Side-chain swaps in a nanobody against a Thermoprotei core-binding domain protein

The starting design was a 118-residue nanobody that sat across the helices and neighbouring loops of a core-binding (CB) domain-containing protein from Thermoprotei. All structures and binding outcomes here were computed, not measured.

The target sequence, possibly one domain of the protein: MKELILLLAREQGGKEPVKISYRDYLNILSDIKKSTPLDLEVKKIYNAYVEKYVNELVTTRILKILKNKNIPKNTIDSEILKFLNAIIKVYTAILQGKILVSNDYRIPVKVLKNYILDQTIARELKIPQKLKKGEVVLMPLRIALPLHILGFVEVEF

The starting nanobody: QVQLVESGGGLVQAGGSLRLSCAASRSDDDIDPHGWYRQAPGKQRELVADISSYGSTKYADSVKGRFTIARDNAKNTAYLQMNSLKPEDTAVYYCNADDEEKGGEQLWGQGTQVTVSS

Predicted complex (target, then binder):
């Protein structure tokens, strides 16, 4: 797991998230596999340390996103980090009172595109089956965030 | 389209030094130069050096201790410092990069000639 430890050290030593290219990702996984011990008891300890270092890496990267640091454009987790950043911004706006949340965890969104939902999905989510461009709809937060990121709705704040 | 530009090649006497550099033909954050390969006449292209974005390096056994790969992440440029050059190092040296916008498609430079005279 030498490559994983080197990446973690670089991540902990800087203020910005380290770029993890696809090649870097494959090299780390290959190194973990090649370095895995054959003895089952030693292998179990080894895998526990791999998990520990991966958790430290992920935690460090997430803390940088919380501090509003720039996301590298071409990292394997760029889309994950963008989603997390979007979630954090909406969460911050809710706690600031800029976005009001209903007691059933809905937020107002502006519909950006006409869409007709499956009838069962619309009923389950308790939203209109026909979503009309320009209308404001109360959506469950778990649906509003992905649709906001994809550009189908706008979360007002 | 975007091309890799190698520079720093040429003719040098044995024991001399050269520094190769590799960058995109224009500044483009999507191009990730990371490695150097070489091909001598009648031989297969071989890895010379590679570097990860976090600084981990890999070298061919024939160049260990003589060659050093580095990168400048701000300029998105890879460098190969070649010291104690030998006639056996004579080859065309190719830069290798990933095009991150195209899902990590590999890009190759046109190559730069390095000739080491005895």
């Amino acid at each position: 797991m030498k490559e994983l430890i080197l990446l973690l050290a670089r991540e902990q030593g800087g203020k910005e998230p380290v770029k993890i290219s696809y090649r870097d990702y494959l090299n780390i996984l290959s190194d973990i596999k090649k370095s895995t011990p054959l003895d089952l008891e030693v292998k179990k300890i080894y895998n526990a340390y791999v998990e520990k270092y991966v958790n430290e890496l992920v935690t460090t990267r997430i803390l940088k996103i919380l501090k509003n640091k720039n996301i590298p454009k071409n990292t394997i987790d760029s889309e994950i980090l963008k989603f997390l950043n979007a979630i954090i911004k909406v969460y911050t706006a809710i706690l600031q009172g800029k976005i009001l949340v209903s007691n059933d965890y809905r937020i107002p969104v502006k519909v950006l595109k006409n869409y007709i939902l499956d009838q069962t999905i619309a009923r389950e989510l308790k939203i209109p089956q026909k979503l009309k461009k320009g209308e404001v709809v109360l959506m469950p937060l778990r649906i509003a965030l992905p649709l906001h990121i994809l550009g189908f709705v706008e979360v007002e704040f | 389209q975007v091309q890799l530009v190698e520079s720093g090649g040429g003719l040098v006497q044995a024991g001399g030094s050269l520094r190769l550099s590799c960058a995109a033909s224009r500044s483009d954050d999507d191009i990730d130069p990371h490695g150097w390969y070489r091909q001598a006449p009648g031989k297969q292209r071989e890895l010379v050096a590679d570097i990860s974005s976090y600084g981990s390096t890999k070298y061919a056994d024939s160049v260990k201790g003589r060659f050093t790969i580095a990168r400048d992440n701000a300029k998105n440029t890879a460098y190969l410092q070649m010291n104690s050059l030998k006639p056996e190092d004579t080859a065309v040296y190719y830069c290798n990069a990933d095009d991150e916008e195209k899902g990590g498609e590999q890009l190759w430079g046109q190559g730069t000639q390095v000739t080491v005279s005895s």

Residues are numbered sequentially along each chain, without an antibody numbering scheme. The binder's CDR2 loop laid Tyr54 against target Leu6, Leu7, Arg10, Asp24 and Ile28, with a hydrogen bond to Glu3. Nearby, binder Ser53 hydrogen-bonded to target Asp24 and the Lys19 backbone. Binder Asp30, Asp32 and Asp50 formed salt bridges with target Lys73, Lys19 and Arg23, respectively, while Glu100 in CDR3 rested on target Lys19 and Asn74. Each candidate added swaps to the running best, initially this design.

Predicted binding by the D29N/Y54T/S56R variant trailed far behind that of the start, and no reliable pose emerged. Threonine probably could not cover the helical surface beneath binder Tyr54, though the other swaps also altered residues that had hydrogen-bonded to target Asn74 and Glu3.

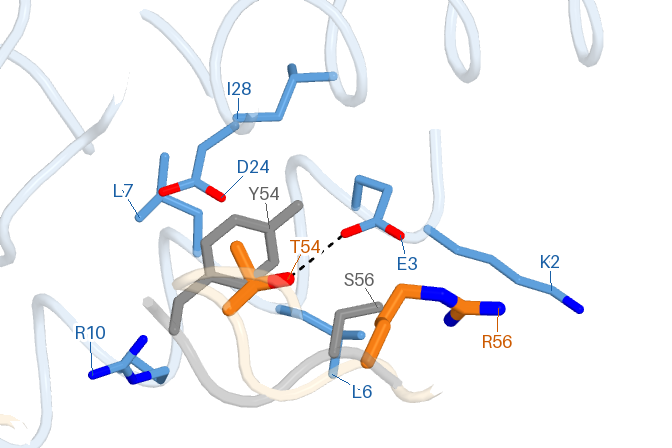
Y54T and S56R, with old side chains in gray, new ones in orange, and target residues including Glu3, Leu7 and Ile28 in blue. In every panel, a dashed line is a polar contact in that particular model; some don't hold up in repeat predictions, and the text doesn't count them.

The D50S/I51E/S52Y candidate was predicted to bind more strongly and became the running best. Binder Ser52 had only grazed target Asp24, whereas Tyr52 lay against Arg23, Asp24 and Asn27 and hydrogen-bonded to the last. Binder Ser50 traded the salt bridge to target Arg23 for a hydrogen bond, and the backbone of binder Glu51 bonded to the same arginine. The ring's added packing plausibly outweighed the lost charge pair.

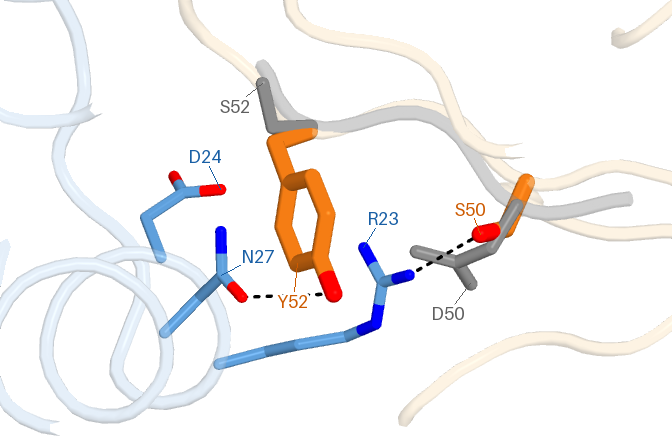
S52Y and D50S beside target Arg23, Asp24 and Asn27.

Computed affinity following H34D/Y54F/D98E turned out much lower. The swaps removed the binder histidine that had rested on target Arg23, along with the hydroxyl of binder Tyr54, a residue that had hydrogen-bonded to target Glu3 and Asn27. Without a dependable pose, the cause remained uncertain.

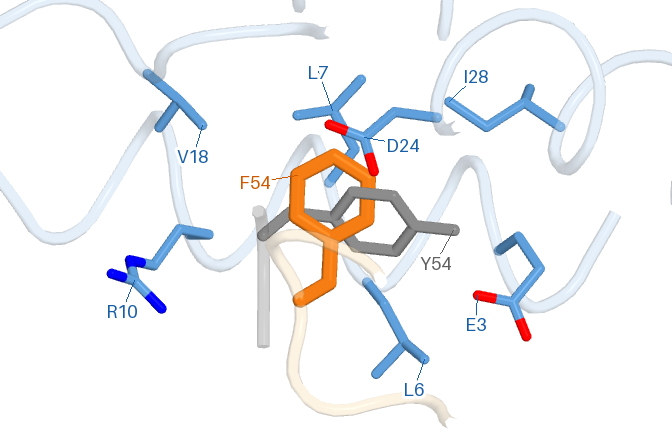
Y54F among target Glu3, Leu6, Leu7, Arg10 and Ile28.

Modelled binding by S50D/S53T/Y54F fell short of the running best. Binder Asp50 regained its salt bridge to target Arg23, and binder Thr53 kept the bonds to target Asp24. Binder Phe54 preserved most of the ring's packing but lost the hydrogen bonds to target Glu3 and Asn27, and binder Tyr52 lost its bond to that asparagine too. These polar losses may have tipped the balance.

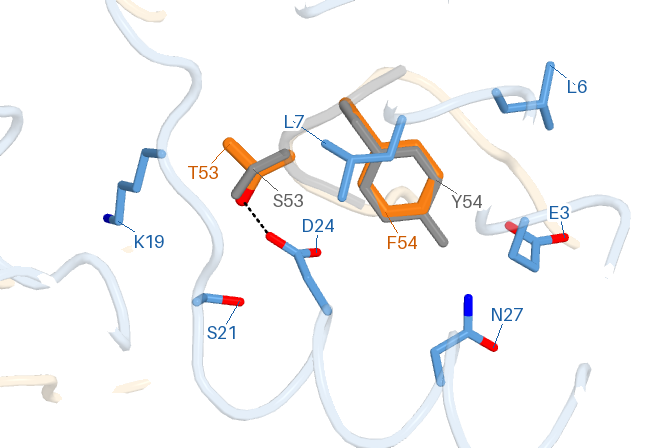
Y54F and S53T near target Glu3, Lys19, Asp24 and Asn27.

Next came H34F/S50T, which was expected to bind about as strongly as the running best and was not kept. Binder Phe34 leaned on target Arg23 as histidine had, and binder Thr50 retained serine's hydrogen bond to it. Similar side chains apparently did similar jobs.

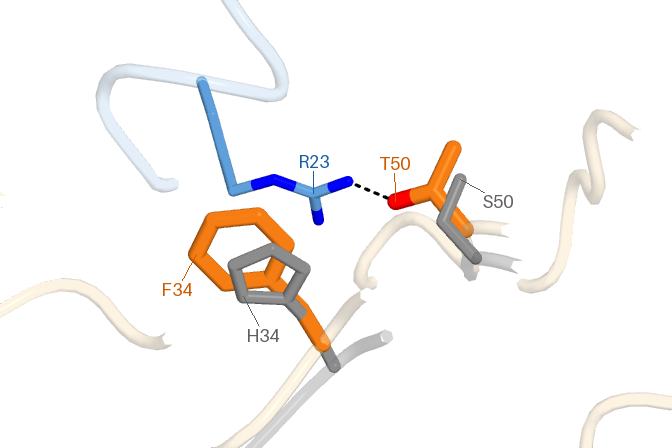
H34F and S50T around target Arg23.

With S50G/Y52W/Y54F, predicted affinity dropped sharply, and the binder could not be placed reliably. Each swap removed a hydroxyl from a residue that had hydrogen-bonded to the target, at Arg23, Asn27 or Glu3. Tryptophan may also have been too bulky for the space binder Tyr52 had filled.

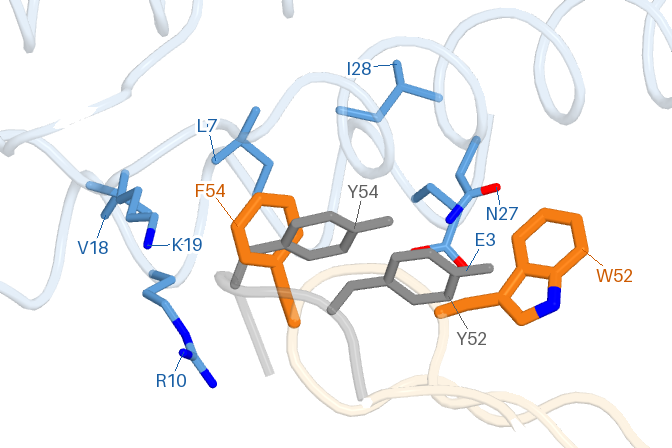
Y54F and Y52W with target Glu3, Leu7, Asn27 and Ile28.

Computed binding by D30Y/G55E lagged far behind the running best, with no trustworthy pose. Replacing binder Asp30 removed the charge that had paired with target Lys73. Glutamate also added bulk at binder Gly55, which had only brushed target Arg10, so either swap could have been responsible.

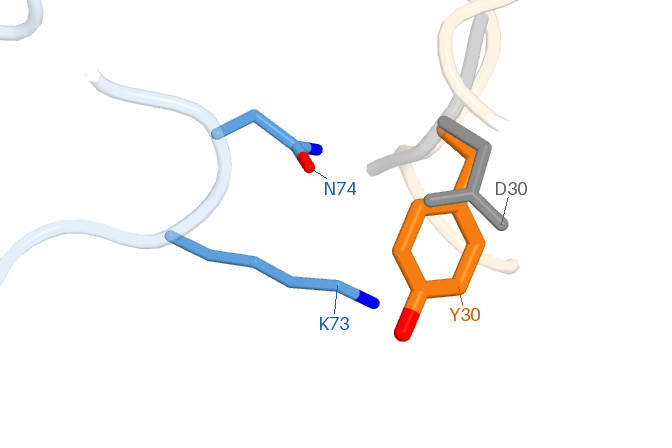
D30Y near target Lys73 and Asn74, with the variant overlaid on the earlier design's pose.

The S53R/Y54W candidate was predicted to bind much more weakly, and its position was uncertain. Binder Ser53 had sat close enough to target Asp24 to bond through both backbone and side chain. Arginine might suit that acid in charge, but its length, beside an enlarged ring, probably crowded the site.

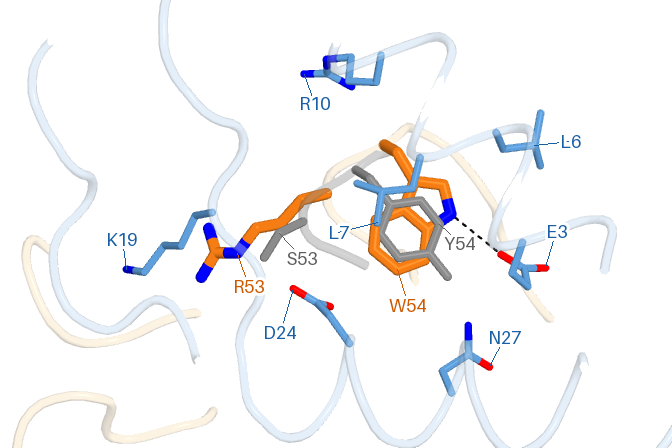
Y54W and S53R beside target Leu7, Arg10, Lys19 and Asp24.

Modelled affinity following H34Q/S50D turned out higher, and both swaps were carried forward. Binder Gln34 kept histidine's packing against target Arg23 and added hydrogen bonds to Ser21 and Asp24, as suits an amide that can both donate and accept them. Binder Asp50 restored the salt bridge to target Arg23, which also gained a hydrogen bond from binder Asn96. This network seemed to outweigh salt bridges lost elsewhere, though neither swap was tested alone.

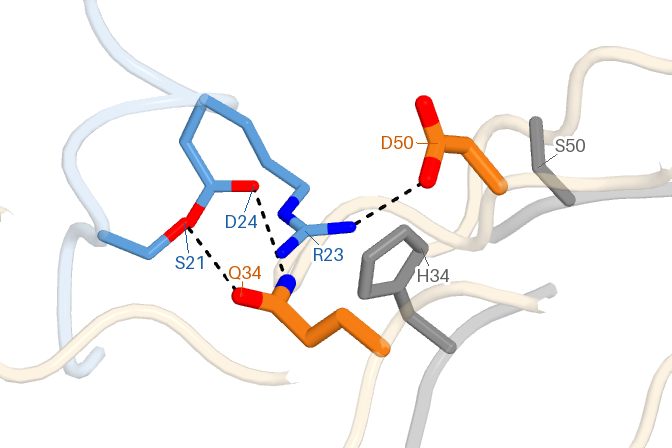
H34Q and S50D with target Ser21, Arg23 and Asp24.

Predicted binding by S56T/D98N/D99L fell far below the new running best, leaving no clear pose. Binder Asp98 had nestled against target Ser21, Tyr22 and Arg23, engaging both the arginine's backbone and its charge. Neutralizing it was a likely cost, although the swap at binder Ser56 could also have disturbed a bond to target Glu3.

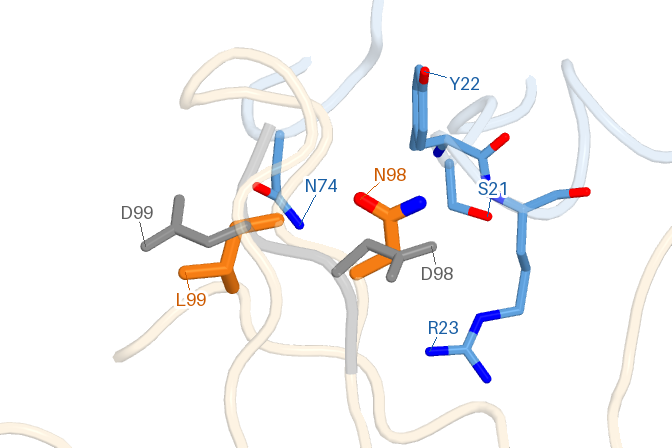
D98N and D99L overlaid on the earlier design's pose, near target Ser21, Tyr22, Arg23 and Asn74.

The next candidate, G55D/E100V/K102R, was expected to bind far more weakly. Binder Glu100 had lain along target Ser21, Tyr22 and the loop from Asn74 to Ile76, with a hydrogen bond to the Tyr22 backbone that valine's side chain could not make. Binder Gly55 and Lys102 had made little or no contact. No dependable pose showed which change mattered.

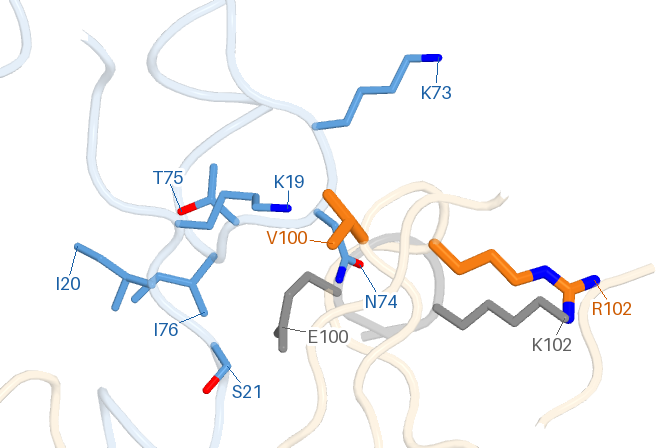
E100V and K102R overlaid on the earlier design's pose, near target Ser21, Asn74, Thr75 and Ile76.

After D32Y/N96K/D98S, computed affinity was much lower and the placement unresolved. The binder gave up acids that had paired with target Lys19 and Arg23, and gained a lysine where its Asn96 had bonded to that arginine. A more positive surface probably suited this basic patch poorly.

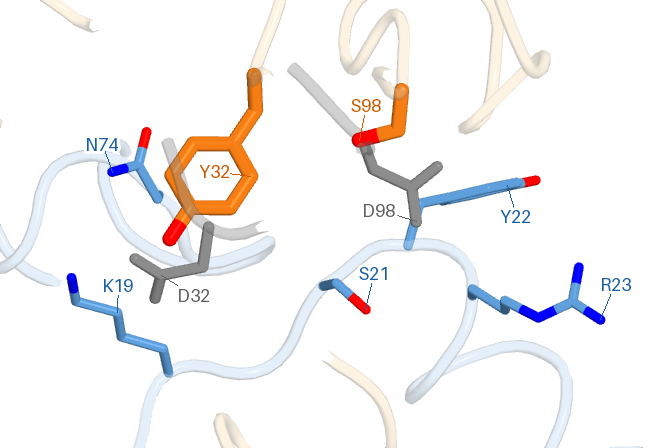
D98S and D32Y with target Lys19, Ser21, Tyr22 and Arg23.

Modelled binding by Q34E/Y52F/D99E trailed the running best by a wide margin. Binder Phe52 packed much as tyrosine had, and binder Glu99 stayed peripheral. Binder Glu34 gained a salt bridge to target Arg23, but put a negative charge beside Asp24, where glutamine had made a hydrogen bond. That repulsion was the likeliest explanation, consistent with the earlier candidate containing H34D.

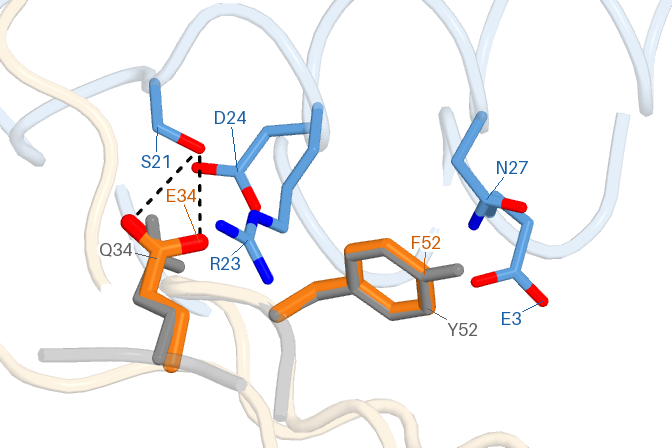
Q34E and Y52F beside target Ser21, Arg23, Asp24 and Asn27.

The Y52T/S53T/Y54F candidate was predicted to bind more weakly. Binder Thr52 reached only target Asp24, giving up the ring's packing against Arg23 and Asn27. Binder Thr53 maintained serine's bonds, while binder Phe54 again lost those to target Glu3 and Asn27. The loss of the tyrosines therefore seemed the more probable cause.

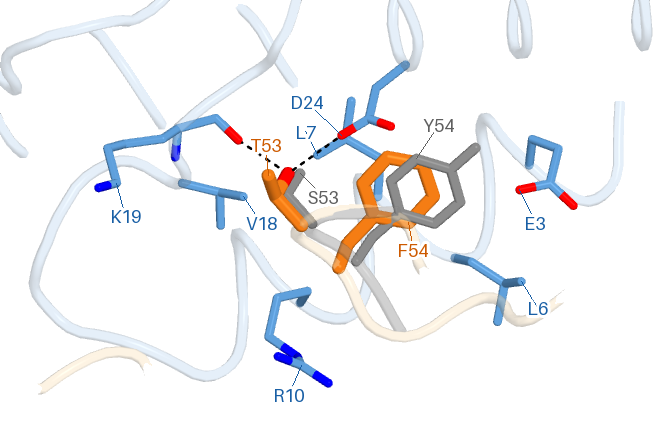
Y54F and S53T among target Glu3, Leu7, Arg10, Lys19 and Asp24.

Expected affinity following G55D/E100V turned out far lower, again without a reliable pose. Since binder Lys102 was untouched this time, the earlier drop had not required K102R. The pair was enough on this background, though its members' effects could not be separated.

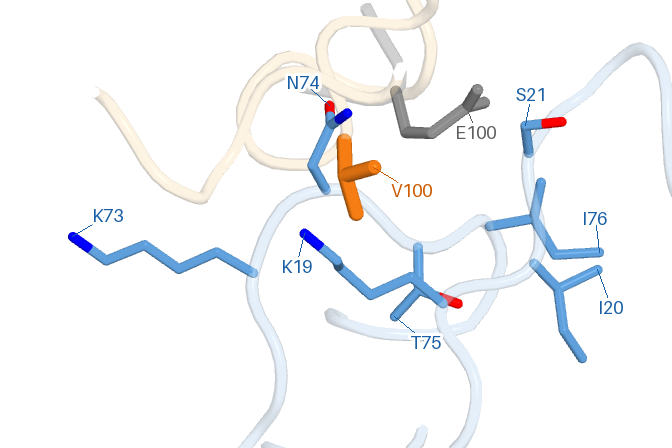
E100V overlaid on the earlier design's pose, beside target Ser21, Asn74, Thr75 and Ile76.

Computed binding by D30Y/Y52M/D99R fell far short of the running best, with no settled placement. Binder Asp30, by then paired with target Lys19, lost its charge, and a flexible methionine replaced the ring lying on target Arg23, Asp24 and Asn27. The added arginine may also have been unwelcome near the target's basic residues.

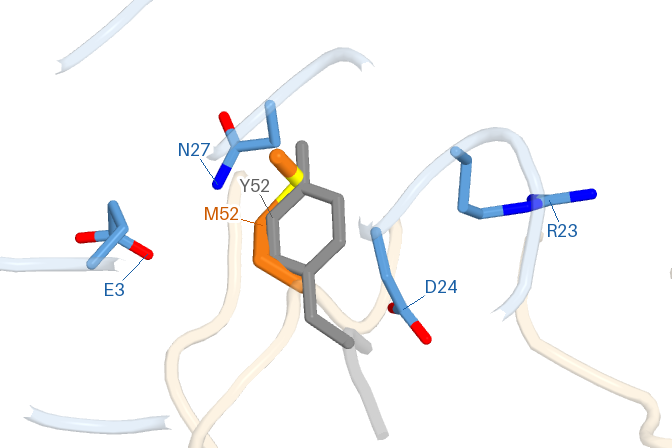
Y52M overlaid on the earlier design's pose, with target Glu3, Arg23, Asp24 and Asn27.

Then came E51I/G55D/E100V, which was predicted to bind more strongly and became the running best. Binder Asp55 formed a salt bridge with target Arg10, which glycine had scarcely reached. Binder Val100 let go of target Ser21 and Tyr22 but stayed against Asn74, Thr75 and Ile76, and binder Tyr54 lost its hydrogen bond to target Glu3.

Only E51I distinguished this candidate from G55D/E100V, so restoring isoleucine made the difference. The contacts did not explain why, since neither residue at binder position 51 steadily touched the target. Isoleucine may have supported the shape of CDR2, or glutamate, tolerated earlier, may have become a liability with another acid nearby at binder position 55.

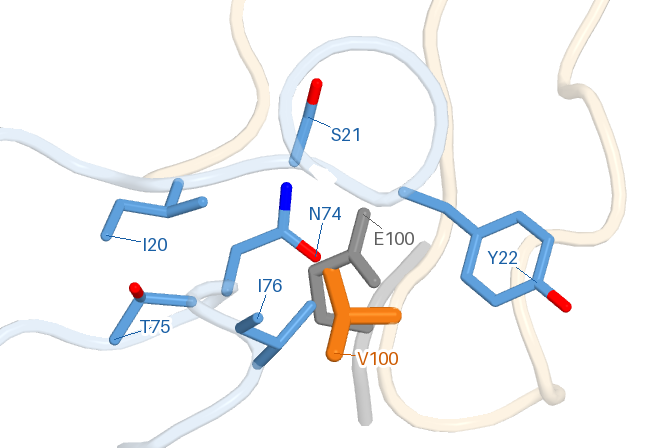
E100V with target Ser21, Tyr22, Asn74, Thr75 and Ile76.

Modelled affinity after D30E/G35S/D55G was lower. Binder Glu30 gained a salt bridge to target Lys73, and binder Ser35 a hydrogen bond to target Arg23. However, returning to glycine erased the bridge to target Arg10, and binder Asp98 lost some contact with target Ser21, Arg23 and Asn74. Those losses apparently outweighed the gains.

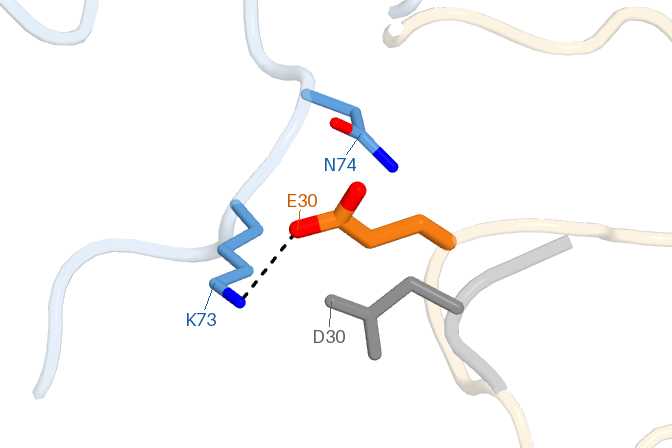
D30E near target Lys73 and Asn74, with the old binder overlaid on the new pose.

The overall best was the design reached with E51I/G55D/E100V. It had a confidently modelled interface and was predicted to bind far better than the start. With binder Asp50 and Ile51 both restored, its net changes were H34Q/S52Y/G55D/E100V.

Its sequence: QVQLVESGGGLVQAGGSLRLSCAASRSDDDIDPQGWYRQAPGKQRELVADIYSYDSTKYADSVKGRFTIARDNAKNTAYLQMNSLKPEDTAVYYCNADDVEKGGEQLWGQGTQVTVSS

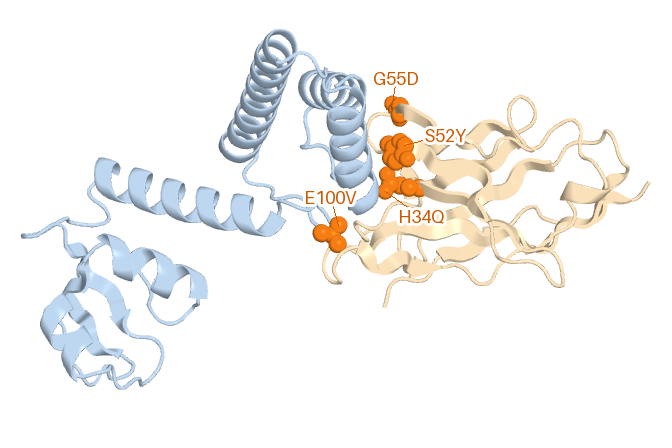
The whole final complex, with the target in pale blue, the binder in pale orange and side chains that differ from the start as orange spheres.

Against this target, the predictions favored aromatic packing surrounded by well-placed polar groups. Binder Tyr54 covered the patch around target Leu6, Leu7 and Ile28 while bonding to Asn27, and binder Tyr52 lay over target Arg23, Asp24 and Asn27. Between the rings, the binder's small Ser53 held target Asp24, as did its neutral Gln34. Acids met the basic residues: binder Asp32 faced target Lys19, binder Asp50 and Asp98 faced target Arg23, and binder Asp55 faced target Arg10. The pairing of binder Asp55 with Val100, which lay on the target's Asn74 loop, was favored only with binder Ile51.

The predictions disfavored candidates that replaced either tyrosine, put a bulky residue at binder position 53, placed an acid at position 34, or stripped the charge from positions 30, 32 or 98. Those swaps always came with others, so each warning is an inference. The favored pattern was to keep the rings, meet the target's lysine and arginines with acids, and offer target Asp24 neutral hydrogen-bond donors.